# Nanobody design against a DUF3107 family protein

The target is a DUF3107 family protein from the Terrabacteria group.

Target sequence: MSKPVNVRVGMASAREMELKVDDGDKLATDFEKAVADGQPLLWITDSKGHRHGLVVSKVAFLEIENDEERTGIGFSPS

Starting nanobody, numbered sequentially along the chain: QVQLQESGGGLVQAGGSLRLSCTASGRTFSILIVGWFRQAPGKDREFVAAIDWEGGGTDNAGSVKGRFTISRDNAKNTVYLQMNSLKPEDTAVYYCAAIDIDSDEPLNPFDYWGQGTQVTVSS

This is the structural model for those sequences.
């Protein structure tokens, strides 16, 4: 049973938002595949069960935090 | 400033096909993504498919993968949803929706919606 993790989504507009998700590694993998495949949307289910459509081309980075050590993971869409 | 009009809905027998059209007017140069959603009676609206207006990349919901194909004809400002192997479970009102290239909402960003077209699949 995984604990929810914070994910910070940075947009090309410099706007940011945070989500809590149950599996941050899966989200990172899904985002990398979406970029590689030219997929326009990535649907994210947050830890409360709400579904969000992320516009892949507008994301500048994803930052996935964990309880053991806070580390930033930056992704550049394109 | 973008208006969307769906067409092509109707009654079809299970196993049949329909093609829906979504024609855009107004500020069509500002369209980033066009998507199709559907809503069956008593259910939440669900995502069906989306296409990047300029780049042509697509995405389909798992429930329709392999049966539905989204495509576009930019010269006609039109997006199509080809629906094959239709099932009674596909019965719903189908909505076209669009994301504005200038939208600053990072999630759930669909700004424009059509009025919907009914698709009914009889068994």
């Amino acid at each position: 049973m995984s604990k929810p993790v914070n994910v910070r989504v940075g947009m090309a507009s410099a706007r940011e938002m945070e989500l809590k998700v149950d599996d941050g590694d899966k989200l990172a993998t899904d985002f990398e595949k979406a970029v590689a495949d030219g997929q326009p949307l990535l649907w994210i289910t947050d830890s409360k069960g709400h579904r969000h459509g992320l516009v892949v081309s507008k994301v500048a980075f994803l930052e996935i935090e964990n309880d053991e050590e806070r580390t930033g993971i930056g992704f550049s869409p394109s | 400033q973008v208006q969307l009009q769906e067409s092509g809905g109707g009654l079809v027998q299970a196993g049949g096909s329909l093609r829906l059209s979504c024609t855009a007017s107004g500020r069509t140069f500002s369209i980033l993504i066009v998507g199709w959603f559907r809503q069956a009676p008593g259910k939440d609206r669900e995502f069906v498919a989306a296409i990047d207006w300029e780049g042509g990349g697509t995405d389909n919901a798992g429930s329709v993968k392999g049966r539905f194909t989204i495509s576009r004809d930019n010269a006609k400002n039109t997006v199509y949803l080809q629906m094959n192997s239709l099932k009674p479970e596909d019965t719903a009102v189908y909505y076209c929706a669009a994301i504005d290239i200038d939208s600053d909402e990072p999630l759930n960003p669909f700004d424009y919606w059509g009025q919907g077209t009914q698709v009914t699949v009889s068994s």

All structures, and all judgments of whether binding rises, falls or holds, are computed rather than measured.

## 1. Positions 50 and 104

The binder mutations are A to F at position 50 and D to S at position 104. A50, in CDR2, rests against target L41; D104, in CDR3, forms a salt bridge and a backbone hydrogen bond with target R15.

Predicted association deteriorates sharply. No reliable pose emerges, but phenylalanine may crowd L41, and serine cannot keep the salt bridge.

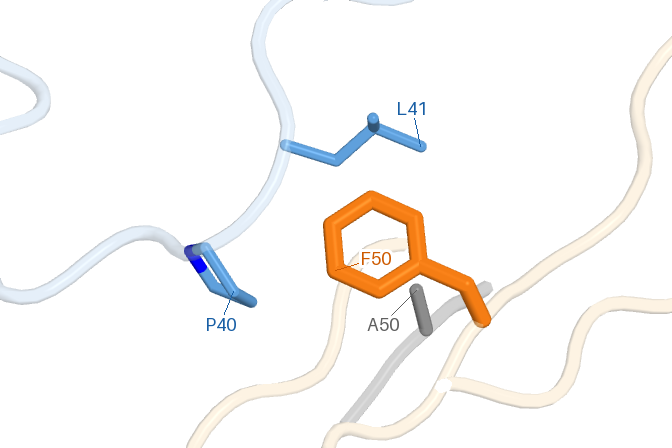
A to F at position 50 near target P40 and L41, with the old side chain gray, the new one orange and target residues blue. In every panel, a dashed line is a polar contact in that particular model; the text goes by what most predictions agree on, which may be fewer bonds.

## 2. Positions 33 and 101

This variant changes I to N at position 33 and I to M at position 101. I33, in CDR1, touches target P40, while I101, in CDR3, makes a backbone hydrogen bond to target K58.

The pair makes for a much worse predicted binder, with no dependable placement. Methionine could keep a backbone bond, so polar asparagine beside nonpolar P40 is a plausible, unproven cause.

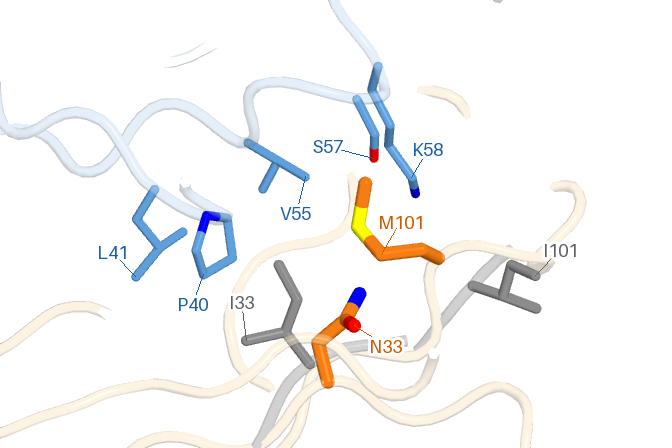
I to N at position 33 and I to M at position 101, overlaid on the earlier pose near target P40 and K58.

## 3. Positions 106 and 110

CDR3 takes P to L at position 106 and F to V at position 110. P106 lies against target M11 and M17, and F110 against target L41.

By the model's reckoning, this variant binds more weakly than the parent sequence. Its pose is uncertain, though valine may be too short to replace the aromatic ring.

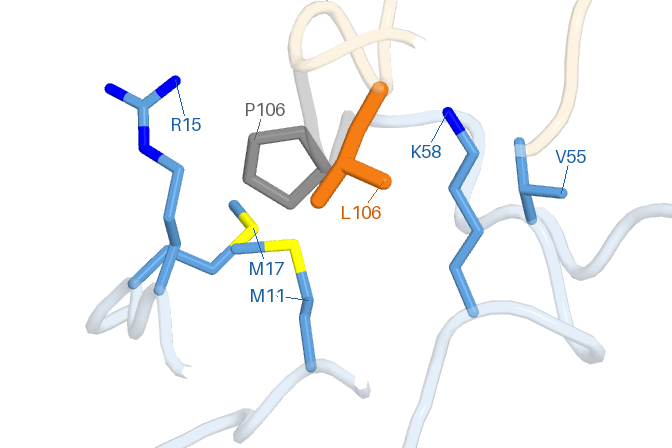
P to L at position 106, with target M11, R15 and M17.

## 4. Positions 106 and 107

P to L at position 106 now accompanies L to G at position 107. P106 contacts target M11 and M17; L107 contacts target M17, L19, H52 and L54.

Modelled association seems to hold, and the parent sequence stays. L106 meets target R15, E16 and M17, G107 has no stable contact, and binder N108 loses hydrogen bonds to target H52 and G53. The new leucine may offset the missing one.

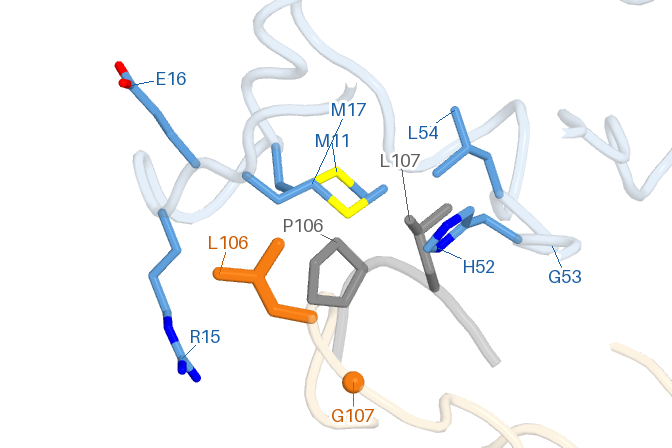
P to L at position 106 and L to G at position 107, with target R15, E16, M17 and H52.

## 5. Positions 33 and 107

The mutations are I to W at position 33, which touches target P40, and L to N at position 107, which touches target M17, L19, H52 and L54.

They make for a far worse binder in the prediction, with no trustworthy pose. Tryptophan may be too bulky, or asparagine may bury a polar group among largely nonpolar neighbors.

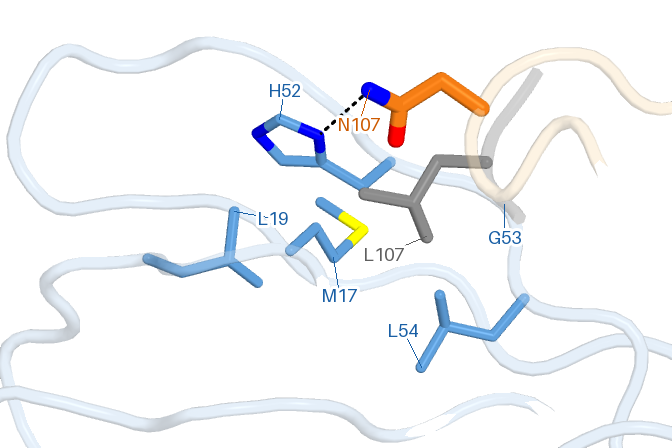
L to N at position 107, with target M17, L19, H52 and L54.

## 6. Positions 104 and 105

This variant has D to Q at position 104 and E to P at position 105. Both original acids form salt bridges with target R15.

The model rates it a weaker binder than the parent sequence and cannot place it reliably. Neither replacement offers R15 a negative charge, and proline may also distort CDR3.

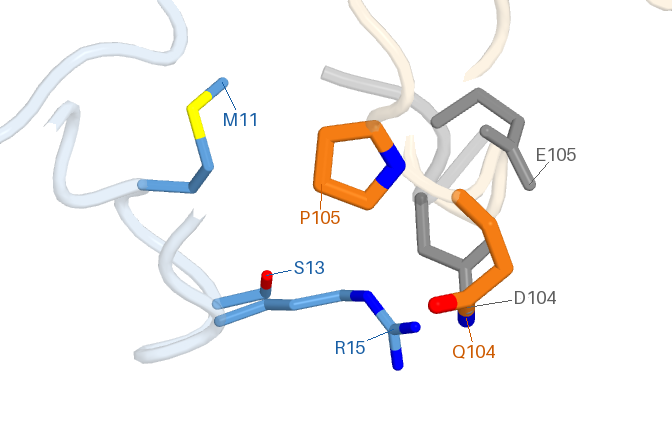
D to Q at position 104 and E to P at position 105, with target M11, S13 and R15.

## 7. Positions 106 and 110

Here the binder takes P to T at position 106, beside target M11 and M17, and F to I at position 110, beside target L41.

Predicted association deteriorates, and the pose is unresolved. Threonine brings a hydroxyl toward the methionines and isoleucine lacks the ring's broad surface; either could matter.

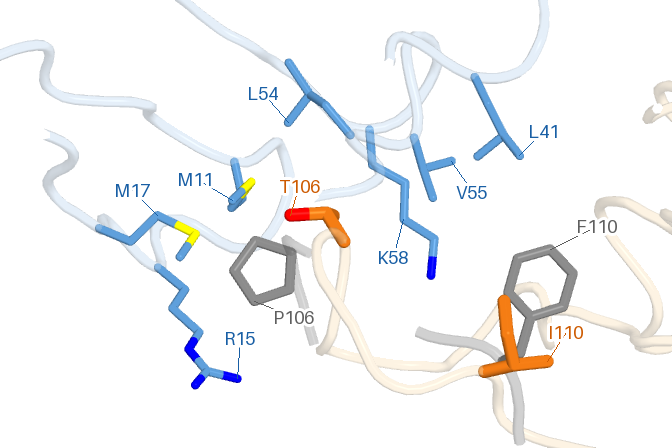
P to T at position 106 and F to I at position 110, with target M11, M17 and L41.

## 8. Positions 57 and 106

The mutations are G to V at position 57 and P to V at position 106. G57, in CDR2, grazes target G38 and P40, while P106 contacts target M11 and M17.

The result is a worse predicted binder, with no firm pose to explain it. Branched valine may disturb a backbone shape that glycine or proline allows.

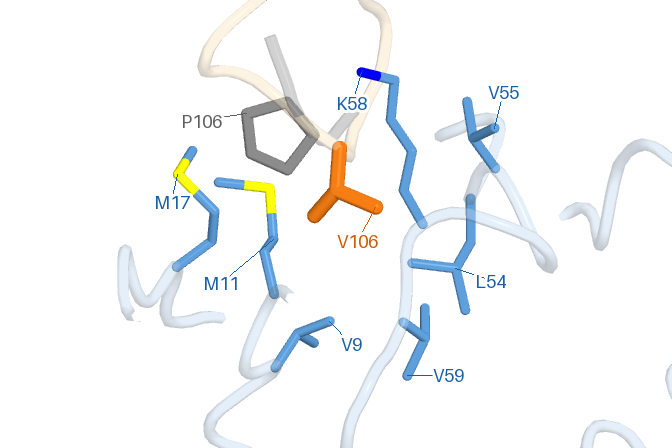
P to V at position 106, with target M11, M17 and L54.

## 9. Positions 102 and 110

CDR3 takes D to Y at position 102 and F to L at position 110. D102 only brushes target K58, and F110 rests on target L41.

By the model's reckoning, this variant is much weaker than the parent sequence. Its placement is unreliable, but losing either the ring or the acid near K58 could contribute.

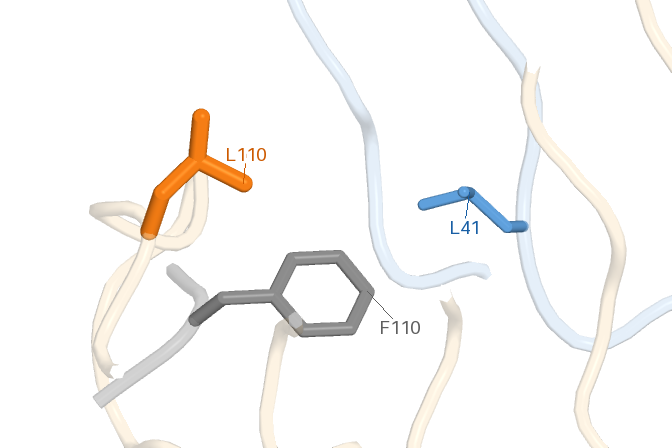
F to L at position 110, with target L41.

## 10. Positions 50 and 99

This variant combines A to V at position 50 with I to F at position 99. A50 contacts target L41; I99, in CDR3, lightly touches target L41 and V55.

Computed association deteriorates, and no convincing pose appears. Both side chains grow near L41, where room may be limited.

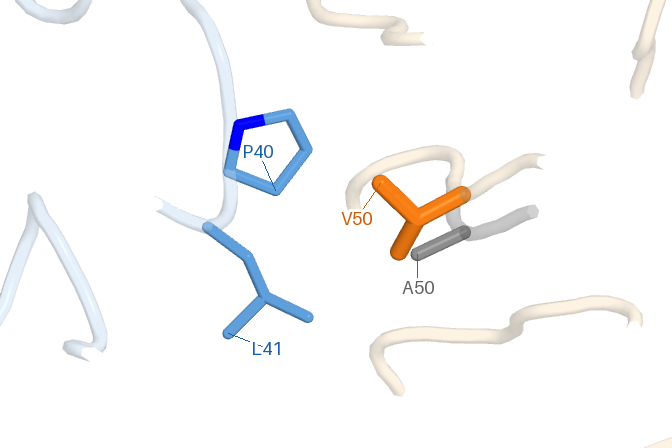
A to V at position 50, with target P40 and L41.

## 11. Positions 58 and 110

The mutations are T to H at position 58 and F to V at position 110. T58, in CDR2, skims target G38, Q39 and P40, while F110 contacts target L41.

Together they make for a far worse predicted binder, without a settled pose. Losing F110 is a recurring suspect, although histidine may add a penalty.

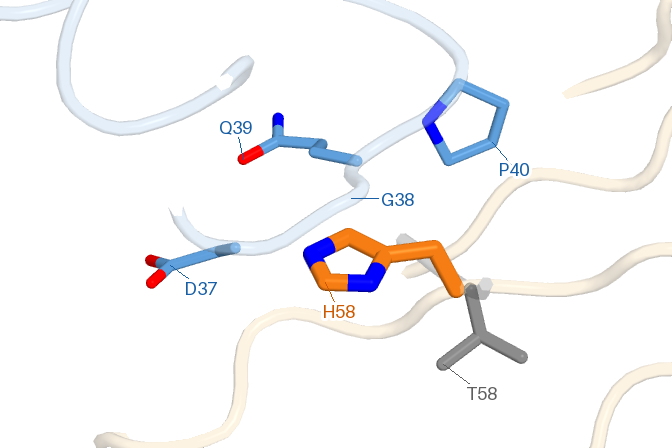
T to H at position 58, with target G38, Q39 and P40.

## 12. Positions 103 and 110

S to W at position 103 joins F to I at position 110. S103, in CDR3, makes a backbone hydrogen bond to target K58, and F110 lies against target L41.

The model ranks this variant below the parent sequence and leaves its pose uncertain. Every replacement of F110 accompanies a decline, suggesting that the ring matters, though none is tested alone.

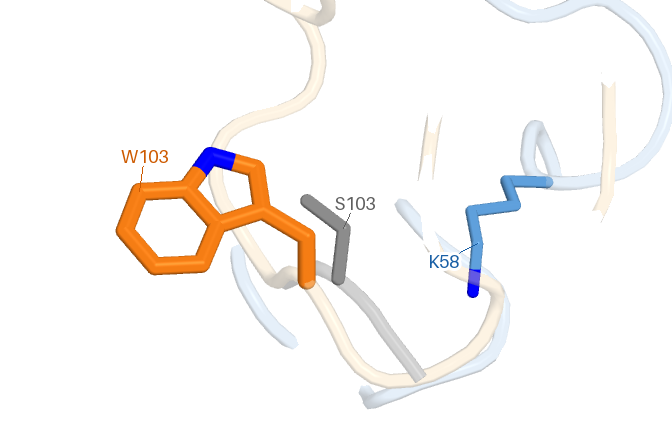
S to W at position 103, with target K58.

## 13. Positions 59 and 107

The binder takes D to V at position 59 and L to G at position 107. D59, in CDR2, lies against target Q39 and P40; L107 contacts target M17, L19, H52 and L54.

Predicted association improves, and this variant becomes the parent sequence. V59 keeps the same neighbors, plausibly suiting P40 better than a charged group does. G107 forms a backbone-to-backbone hydrogen bond with target G53, while binder N108 loses its bonds to target H52 and G53, suggesting that the loop shifts. Binder I33 gains target V55, and binder A50 loses target L41. Neither mutation can be credited alone.

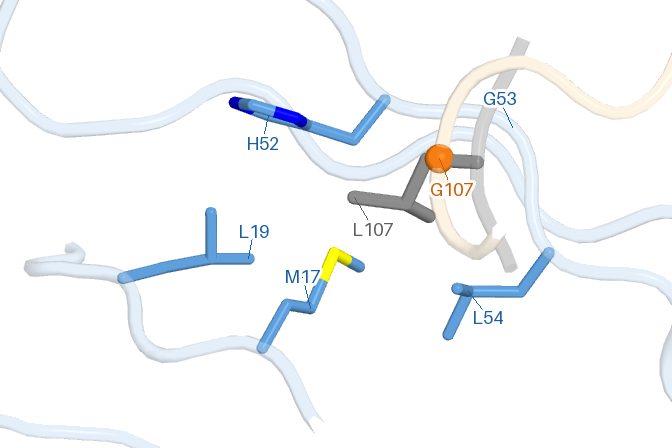
L to G at position 107, with target M17, H52, G53 and L54.

## 14. Positions 105 and 106

The mutations are E to K at position 105 and P to L at position 106. E105 forms a salt bridge with target R15, and P106 now contacts target M11, R15 and M17.

They make for a better predicted binder, and both are carried forward. K105 only grazes target M17 and G53, while L106 settles against target M17, L19 and H52, much of the surface L107 once covered. Binder G107 gains a backbone hydrogen bond to target H52, D104 a hydrogen bond to target S13, and L32 a contact with target K58. Binder I33 loses target V55, and S103 its bond to target K58.

Leucine may be filling the space that G107 frees. Variant 4 has both residues without a gain, however, so positions 59 and 105 probably matter too.

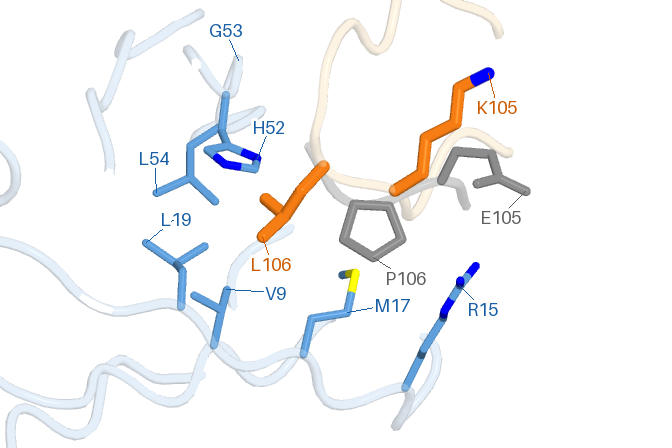
E to K at position 105 and P to L at position 106, with target R15, M17, L19 and H52.

## 15. Positions 57 and 107

This variant changes G to Y at position 57 and G to S at position 107. G57 grazes target G38 and P40; the G107 backbone hydrogen-bonds to target H52 and G53.

By the model's reckoning, it binds far more weakly than the parent sequence. Y57 contacts target G38, while S107 touches target M17 and hydrogen-bonds to H52 but lacks the G53 bond. Binder I33 and A50 gain contacts around target L41, yet binder L32, V59 and D104 lose target K58, Q39 and S13, respectively. Either added side chain may push the nanobody out of position.

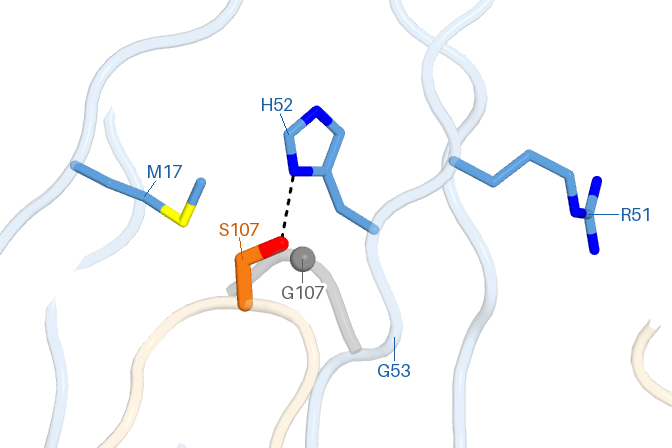
G to S at position 107, with target M17, H52 and G53.

## 16. Positions 105 and 106

The mutations are K to W at position 105 and L to Q at position 106. K105 brushes target M17 and G53, while L106 rests against target M17, L19 and H52.

Modelled association deteriorates sharply, so the parent sequence stays. W105 reaches target M11, V55 and K58, but Q106 merely skims target R15. Binder D104 and G107 lose hydrogen bonds to target S13 and H52, respectively. Tryptophan's new contacts apparently cannot replace the leucine's hydrophobic fit, and may themselves displace the loop.

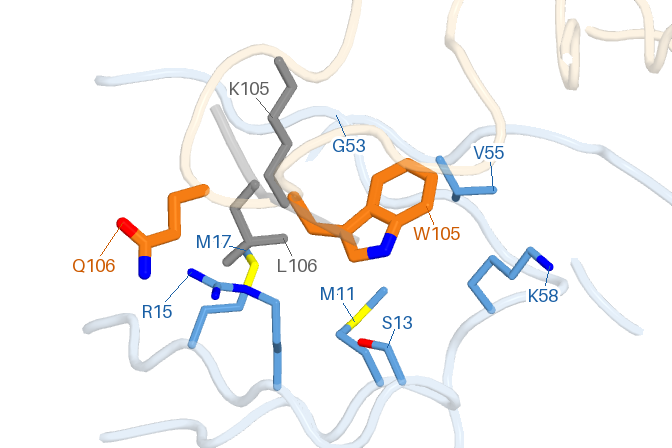
K to W at position 105 and L to Q at position 106, with target M11, R15, M17 and V55.

## Final design and target preferences

Variant 14 is the best overall, carrying D to V at position 59, E to K at position 105, P to L at position 106 and L to G at position 107. It is predicted to bind far better than the starting nanobody, with moderate confidence in the interface.

Final sequence: QVQLQESGGGLVQAGGSLRLSCTASGRTFSILIVGWFRQAPGKDREFVAAIDWEGGGTVNAGSVKGRFTISRDNAKNTVYLQMNSLKPEDTAVYYCAAIDIDSDKLGNPFDYWGQGTQVTVSS

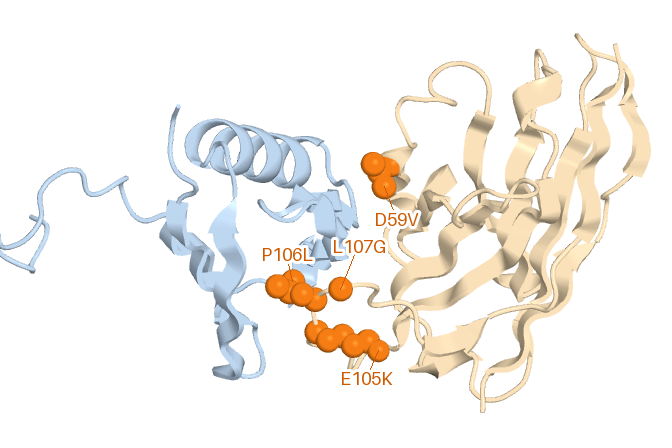
The final complex, with the target pale blue, the binder pale orange and side chains that differ from the start as orange spheres.

The predictions favor nonpolar cover for target P40, L41 and W43, supplied by binder I33, V59, F110 and framework F37 and F47. In CDR3, they favor leucine at 106 against target M17, L19 and H52, with glycine at 107 bonding to H52 and G53 through its backbone. Binder D104 supplies an acid for target R15, whereas the acid at 105 appears dispensable. Binder I99 and P109 cover target V55, while L32 and the I101 backbone engage target K58.

Because the mutations come in pairs, the cautions are inferences. The predictions discourage larger residues at binder positions 50 and 57, aliphatic replacements for F110, polar residues at 33, 106 or 107, and removing the acid at 104.